The target is an ABM domain-containing protein, with the sequence: MAVTVTLAFSIKPERAEEFKSLLRDLLPDTRAYEGCITVDVYQDQDNPSYIYLVEGWQSKAHQQRYQAWRDESGIAETVAPFLAGEPRFNYFDKLEI

The starting antibody Fv, with heavy (HC) and light (LC) chains each numbered sequentially, is: VH: QVQLQQSGAELVKPGASVKLSCKASGYTFTGYTMNWVRQRPEQGLEWIGWIRPSKGETQYNEKFKGKATLTTDTSSSTAYMQLSRLTSEDSAVYFCARGIFTTALDYWGQGTLVTVSA VL: DIVMTQSPATLSVTPGDRVSLSCRASQSIDFKVHWYQQKSHESPRLLIKYASILDSGIPSRFSGSGSGSDFTLSINSVEPEDVGVYYCQNTFDEPPTFGAGTKLELK

The predicted pose of the binder on its target:
């Protein structure tokens, strides 16, 4: 069952441009990972320190394996210096309305 | 434990080809790029290229296009580099290295010495 | 290609010294520099990623700083085991390129 995953980052204002540059390094591996369909990146117009990812995955299990792989690779320690708060992560069903 | 085990030293004649191997263990082989780096005496480190095993996508340093060919066998978690038309300038130690963020290299093989002599 | 210039070429130190190794890029590379240590007859080891982030398991006496085109690797109290060659690497643009290295040796 395909799922939509959202990931919201609150970034330190002085590091927002660098964080976007970091995502350019990270996301090719994400997009190539088994079961990844799409990754779209958004920046809030009113709060440029808020970066929002919308990801399509073939299943929740595919995304969970990807997440485990990221945890193994040390992503948390690489991203932590940029964060102003805890990232928010959610799974969604796409509604056809 | 992440390990990258490289094939043994090679002694070859000018004009020959050699195929080096790098067997990976202890991690999801298809999740990371595999990079290759040359180290010649007194000349430091030179990036040759990477391969993404999941799709076979490659990127090469322009200097090594036509010299190096990168492949993988995902069933054996092994990366290969073929070096062709060898000259004495190709005598070096060749490392495989796992890429994080594509080309930042967090785990390295032990290196393979290639010696090209007449 | 982006040229990474490291200085000094050789640094002779006494254990306990605070040392700084310089790496300069031929253009701005933001923060996309990584540092490696290579001991004699060994493979390189990743020390610092993205200018300032210690890789897992690296002693806290190592630190990195800088952005743009000027970067520094610091060892706040050198130990005998720190002998080796230190390389910086650009990953801002392709090809990723390494500096020529700084050899750290004991007096």
């Amino acid at each position: 069952m395909a799922v939509t995953v959202t990931l919201a980052f609150s970034i330190k204002p002085e590091r927002a441009e660098e964080f976007k540059s970091l995502l350019r390094d990270l996301l090719p591996d994400t997009r190539a990972y088994e079961g990844c369909i799409t990754v779209d990146v958004y920046q809030d117009q009113d709060n440029p320190s808020y970066i929002y990812l919308v990801e399509g995955w073939q299943s929740k299990a595919h995304q969970q394996r990807y997440q485990a792989w990221r945890d193994e690779s040390g992503i948390a320690e690489t991203v932590a210096p940029f964060l102003a708060g805890e990232p928010r992560f959610n799974y969604f069903d796409k509604l056809e309305i | 434990q992440v390990q990258l085990q490289q094939s043994g030293a090679e002694l070859v004649k000018p004009g020959a080809s050699v195929k080096l191997s790098c067997k990976a263990s202890g991690y999801t082989f298809t999740g990371y790029t595999m990079n290759w780096v040359r180290q010649r005496p007194e000349q430091g480190l030179e990036w040759i290229g990477w391969i993404r095993p999941s799709k076979g996508e490659t990127q090469y340093n322009e200097k090594f296009k036509g010299k190096a060919t990168l492949t993988t066998d995902t069933s054996s978690s092994t990366a290969y580099m073929q070096l062709s038309r060898l000259t004495s300038e190709d005598s070096a130690v060749y490392f495989c290295a796992r890429g994080i963020f594509t080309t930042a290299l967090d785990y390295w093989g032990q290196g393979t010495l290639v010696t090209v002599s007449a | 290609d982006i040229v990474m210039t490291q200085s000094p070429a050789t640094l002779s130190v006494t254990p306990g010294d605070r040392v700084s190794l310089s790496c300069r890029a031929s253009q701005s590379i933001d923060f996309k520099v990584h540092w490696y240590q290579q001991k004699s007859h060994e493979s390189p080891r990743l020390l610092i990623k993205y200018a300032s982030i210690l890789d897992s398991g690296i002693p806290s006496r190592f630190s990195g700083s800088g952005s743009g085109s000027d970067f520094t690797l610091s060892i706040n109290s050198v130990e005998p085991e720190d002998v080796g060659v230190y390389y910086c690497q650009n990953t801002f643009d392709e090809p990723p390129t390494f500096g020529a290295g700084t050899k750290l040796e004991l007096k």

Every structure and every effect on binding described here comes from computation rather than experiment.

The first variant, LC P95Q, leaves predicted affinity about the same. Neither proline nor glutamine at this CDR-L3 position makes a lasting contact with the target, and the starting sequence remains the working design.

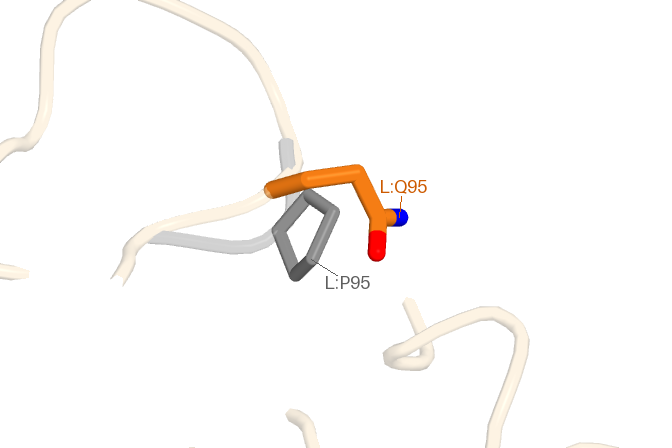
LC P95Q has no target residue near enough to draw; close-ups show old side chains in gray, new ones in orange and target residues in blue. Each close-up shows one of several predicted models, with close polar atoms joined by dashes; only those that persist from model to model count as bonds in the text.

Combining HC S54T, LC K49R and LC S56N also has a neutral predicted effect, so none is kept. In the framework, LC R49 trades the lysine's salt bridge to target E77 for hydrogen bonds to target T78 and the S73 backbone, and LC D55 no longer sits near the like charge of E77. These changes may offset one another. HC residue 54 in CDR-H2 still grazes target A32, while LC residue 56 in CDR-L2 loses a marginal contact.

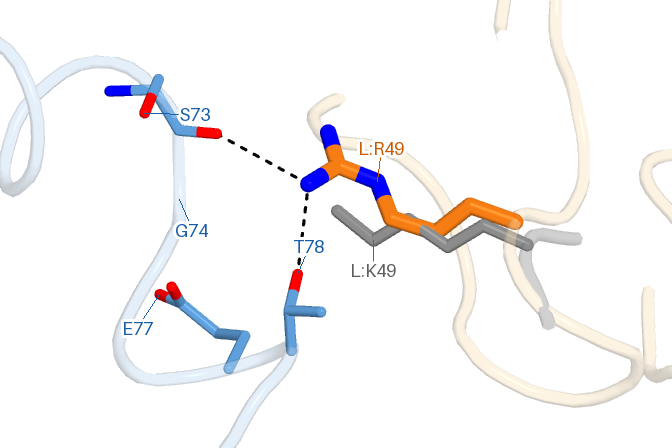
LC K49R is shown with target S73, G74, E77 and T78.

HC T102Q, in CDR-H3, is predicted to improve binding and enters the working design. Threonine only brushes target D25 and D29, whereas glutamine hydrogen-bonds to the D25 backbone and rests against P28. The longer side chain probably carries its polar group across a gap that threonine cannot span.

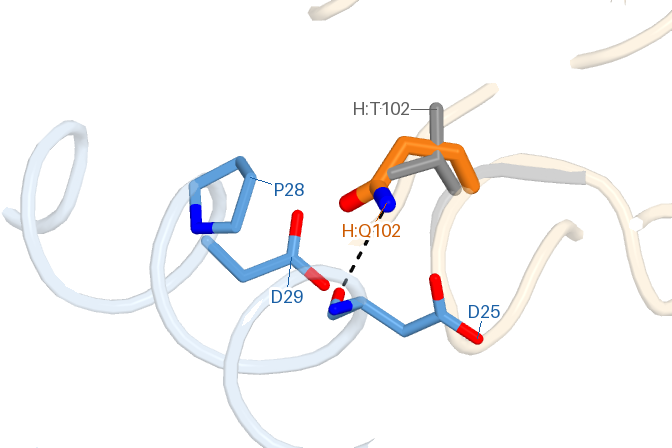
HC T102Q is shown with target D25, P28 and D29.

With HC G31W, R52Y and K55V together, predicted affinity decreases sharply, and the variant is discarded. It cannot be placed reliably on the target. In CDR-H2, R52 had formed a salt bridge with target D29 and K55 had skimmed the surface; in CDR-H1, G31 had lain near target Y33 and W69. Lost positive charge or added bulk could be responsible, but their effects cannot be separated.

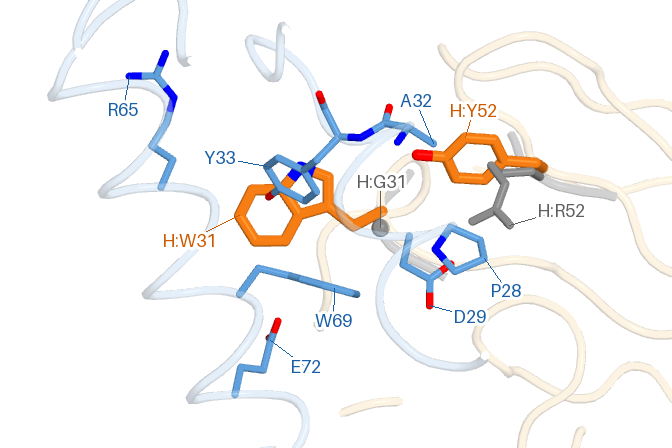
HC R52Y and G31W are overlaid on the earlier pose, near target D29, A32, Y33 and W69.

LC F31H, in CDR-L1, is predicted to impair binding severely and is rejected. Phenylalanine lies against target E18, L22 and F82, but the histidine variant has no well-defined binding mode. A smaller, more polar ring is probably a poor partner for the leucine and phenylalanine of this patch.

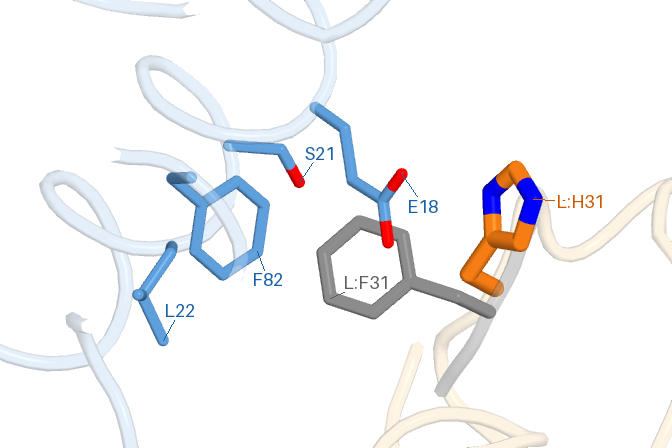
LC F31H is shown with target E18, S21, L22 and F82.

HC S54D is expected to reduce affinity greatly, so serine stays. Its glancing contact with target A32 does not explain the loss, and the variant gives no dependable complex to inspect. Since threonine was tolerated in an earlier combination, the negative charge may be the difficulty, on a surface that includes target D25 and D29.

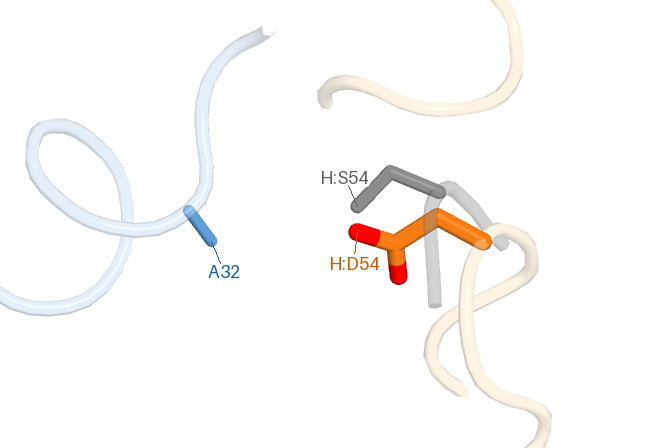
HC S54D is shown beside target A32.

HC F101Y, in CDR-H3, is predicted to stabilize the complex and is carried forward. The ring keeps its packing against target L26 and T78, and the new hydroxyl hydrogen-bonds to T78. The gain likely comes from adding a polar interaction without giving up the existing fit.

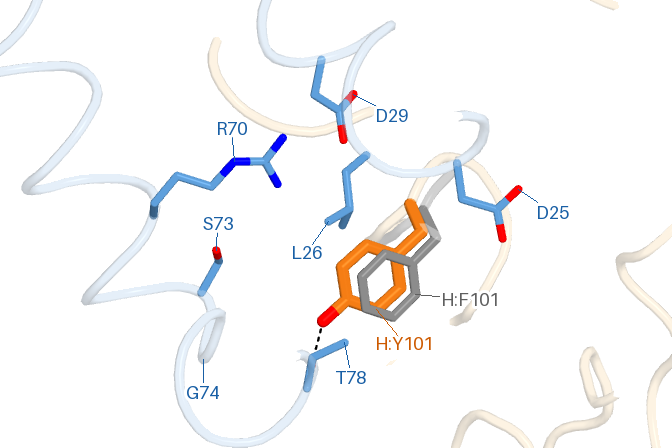
HC F101Y is shown with target residues including D25, L26 and T78.

For HC Y32D with LC Y50G and I53R, the predicted effect is strongly negative, and the working design stands. HC Y32 in CDR-H1 had packed against target W69 and S73. In CDR-L2, LC Y50 had contacted target L22, D25 and T78, and LC I53 had covered target T78 and P81. Removing so much aromatic and aliphatic surface at once may explain why no convincing bound arrangement emerges.

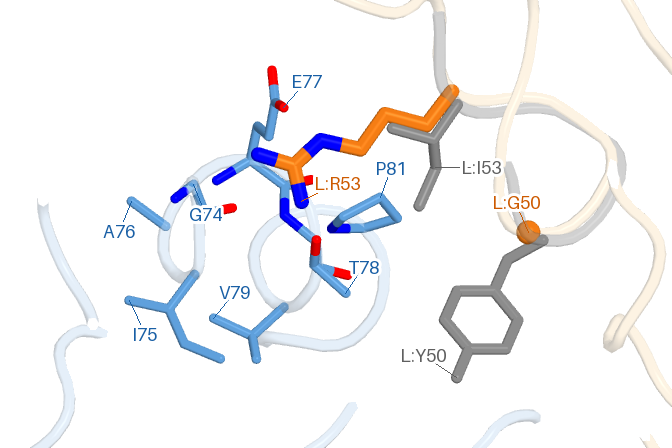
LC I53R and Y50G are overlaid on the earlier pose, near target E77, T78 and P81.

The CDR-L2 combination LC Y50M, I53N and D55A is predicted to destabilize the complex markedly and is dropped. Alanine removes a negative charge near target E77, which in principle should help. Any such benefit is presumably outweighed by losing the tyrosine's hydrogen bond to target D25 and the packing around T78, though the variant's position on the target is uncertain.

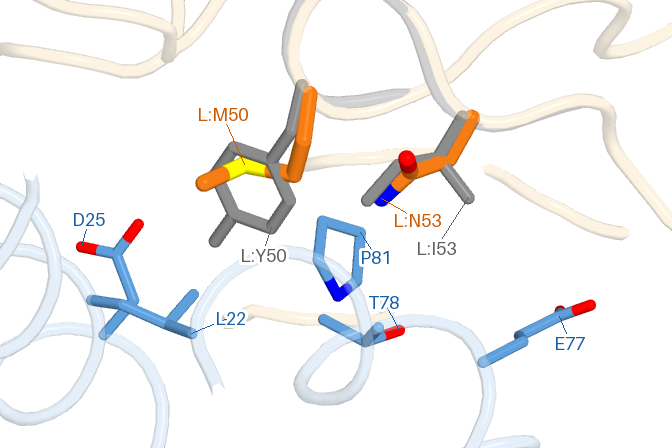
LC Y50M and I53N are overlaid on the earlier pose, near target L22, D25, T78 and P81.

With HC G31N, LC D30S and LC S52E, predicted affinity increases, and all three join the working design. HC N31 packs against target Y33 and W69, which glycine hardly reached. In CDR-L1, the light contact of LC residue 30 shifts from target S21 to E18, and in CDR-L2, LC E52 now just reaches target R15 and P81. HC Y32, LC K32 and LC K49 each lose some packing. The asparagine is a plausible contributor, but no variant isolates it.

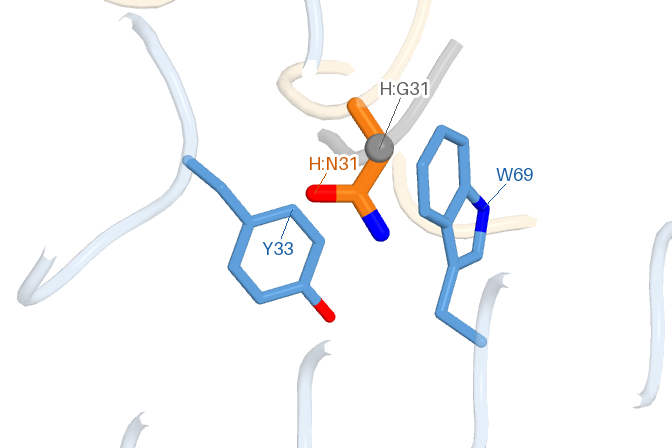
HC G31N is shown with target Y33 and W69.

LC F31Y is expected to reduce affinity substantially and is not retained. Tyrosine hydrogen-bonds to the target backbone at E18 and L22 and still lies against E18 and F82, but no longer packs against L22. Accommodating the hydroxyl may displace the ring from its nonpolar seat. At HC position 101, by contrast, the same substitution preserved the packing.

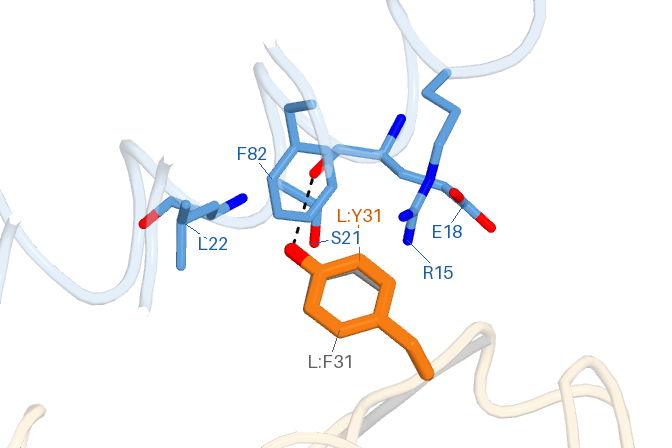
LC F31Y is shown with target residues including E18, L22 and F82.

HC Y32W is predicted to impair binding, so tyrosine remains. Tryptophan keeps the packing against target W69 and adds S73, but loses the hydrogen bond to W69. The larger ring apparently does not repay that loss.

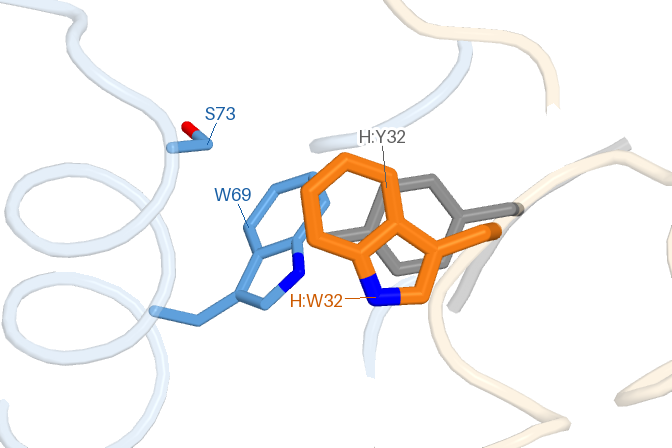
HC Y32W is shown with target W69 and S73.

The predicted effect of LC F31L is negative, and it too is set aside. Leucine retains contact with target E18 and F82 but misses L22. Elsewhere, LC S67 gains a hydrogen bond to target E18, while LC Y50 loses its packing against target T78. Remaining nonpolar may be why leucine costs less than histidine or tyrosine.

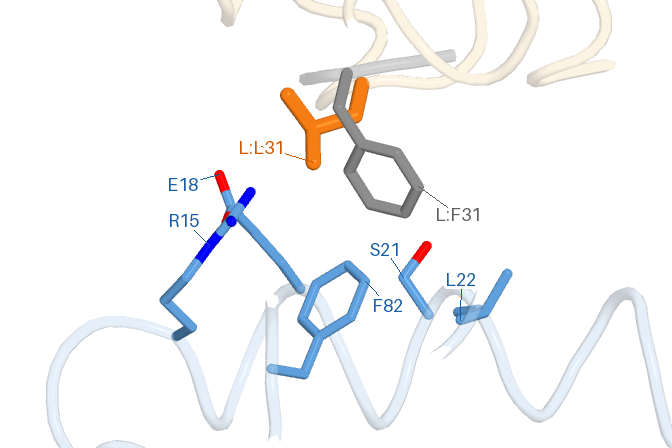
LC F31L is shown with target residues including E18, L22 and F82.

HC R52G is predicted to destabilize the complex greatly and is rejected. Glycine loses both the salt bridge to target D29 and the packing against A32. HC Q102 also loses its hold on target D25 and P28, suggesting that the arginine helps seat the neighboring loop as well as pairing a charge.

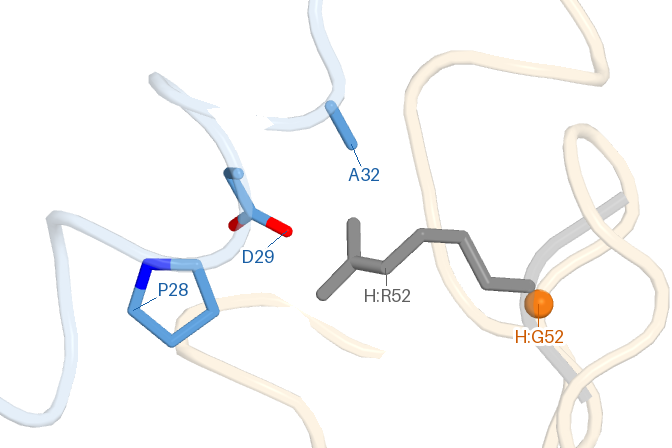
HC R52G is shown with target P28, D29 and A32.

With LC F31G, predicted affinity decreases steeply, and phenylalanine is again kept. Only a faint contact with target E18 survives, leaving L22 and F82 without the ring that covered them. LC Y50 loses its packing against target T78, and new packing between LC K32 and target D25 apparently cannot compensate.

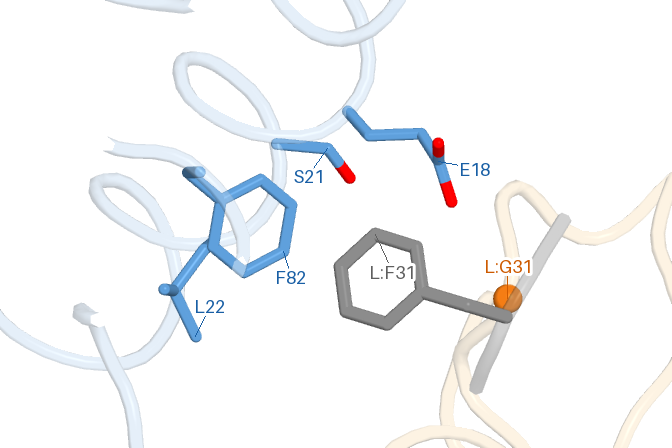
LC F31G is shown with target E18, S21, L22 and F82.

LC Y50W is predicted to impair binding strongly and is discarded. Tryptophan covers target L22, D25 and T78, as tyrosine does, and extends to L26. However, the hydrogen bond to D25 disappears, and HC Y101 stops packing against target T78. The bulkier ring may crowd a surface shared by the two chains.

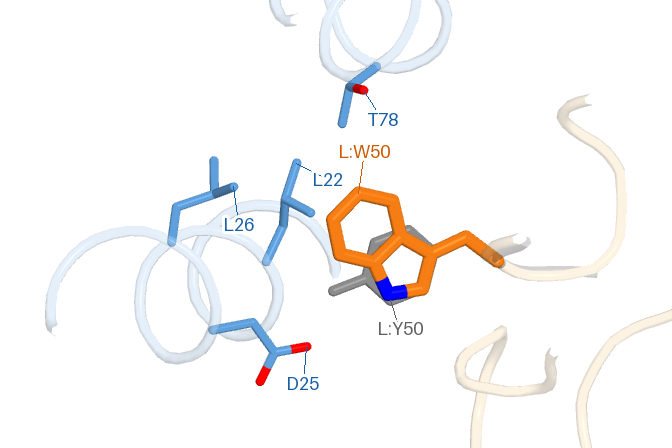
LC Y50W is shown with target L22, D25, L26 and T78.

LC Y50I has a large negative predicted effect, leaving the working design unchanged. No reliable bound structure is obtained. Isoleucine offers neither a flat ring nor a hydroxyl, and together with the tryptophan result, this suggests that the site needs both tyrosine's shape and its bond to target D25.

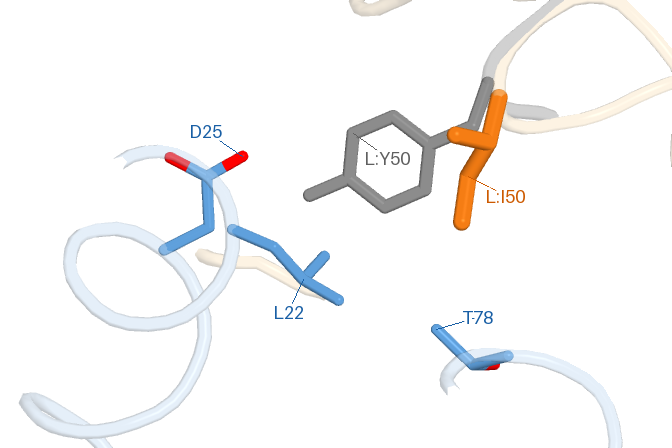
LC Y50I is overlaid on the earlier pose, near target L22, D25 and T78.

HC A104I, in CDR-H3, is expected to enhance affinity and is adopted. Neither side chain makes a sustained contact with the target, so direct contacts do not explain the gain. LC I53 does regain packing against target P81, and the larger residue may act indirectly by adjusting how the loops sit.

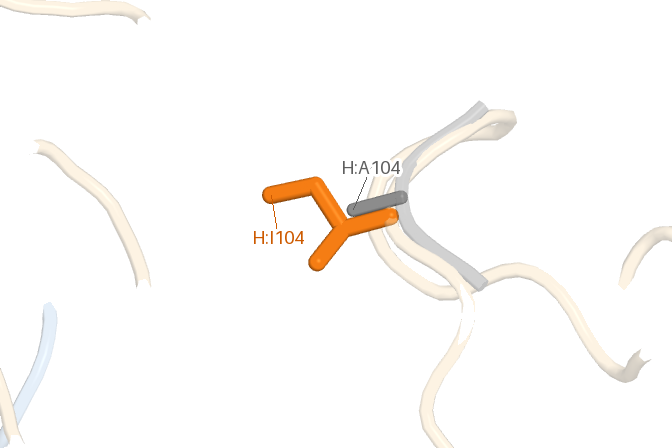
HC A104I is shown with no target residue near enough to draw.

The best design overall carries HC G31N, F101Y, T102Q and A104I with LC D30S and S52E, and is predicted to bind far better than the starting Fv. Its sequence is: VH: QVQLQQSGAELVKPGASVKLSCKASGYTFTNYTMNWVRQRPEQGLEWIGWIRPSKGETQYNEKFKGKATLTTDTSSSTAYMQLSRLTSEDSAVYFCARGIYQTILDYWGQGTLVTVSA VL: DIVMTQSPATLSVTPGDRVSLSCRASQSISFKVHWYQQKSHESPRLLIKYAEILDSGIPSRFSGSGSGSDFTLSINSVEPEDVGVYYCQNTFDEPPTFGAGTKLELK

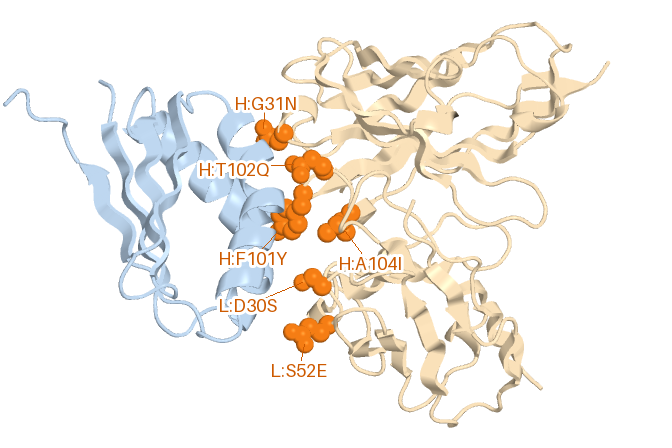
The final complex shows the target in pale blue and the binder in pale orange, with side chains that differ from the start as orange spheres.

The predictions favor a binder that covers this target's helical surface with closely fitted aromatic rings. LC position 31 prefers phenylalanine against target L22 and F82. Tyrosine is favored where it can both pack and hydrogen-bond: LC Y50 bonds to target D25, HC Y101 to target T78, and HC Y32 to target W69. HC position 102 benefits from a polar side chain long enough to reach the target backbone, and HC position 104 from isoleucine in place of alanine.

Complementary charges surround these rings in the confidently modelled final complex. HC R52 pairing with target D29 has the most direct support. LC K32 also pairs with target D25 and LC E52 with target R15, while HC N31 and LC I53 add packing, although none of these four is tested alone. The predictions argue against removing HC R52, placing aspartate at HC position 54, or shrinking or enlarging the key rings. An added hydrogen bond or a broader contact is favored when the packing and polar pairing already made by that residue survive.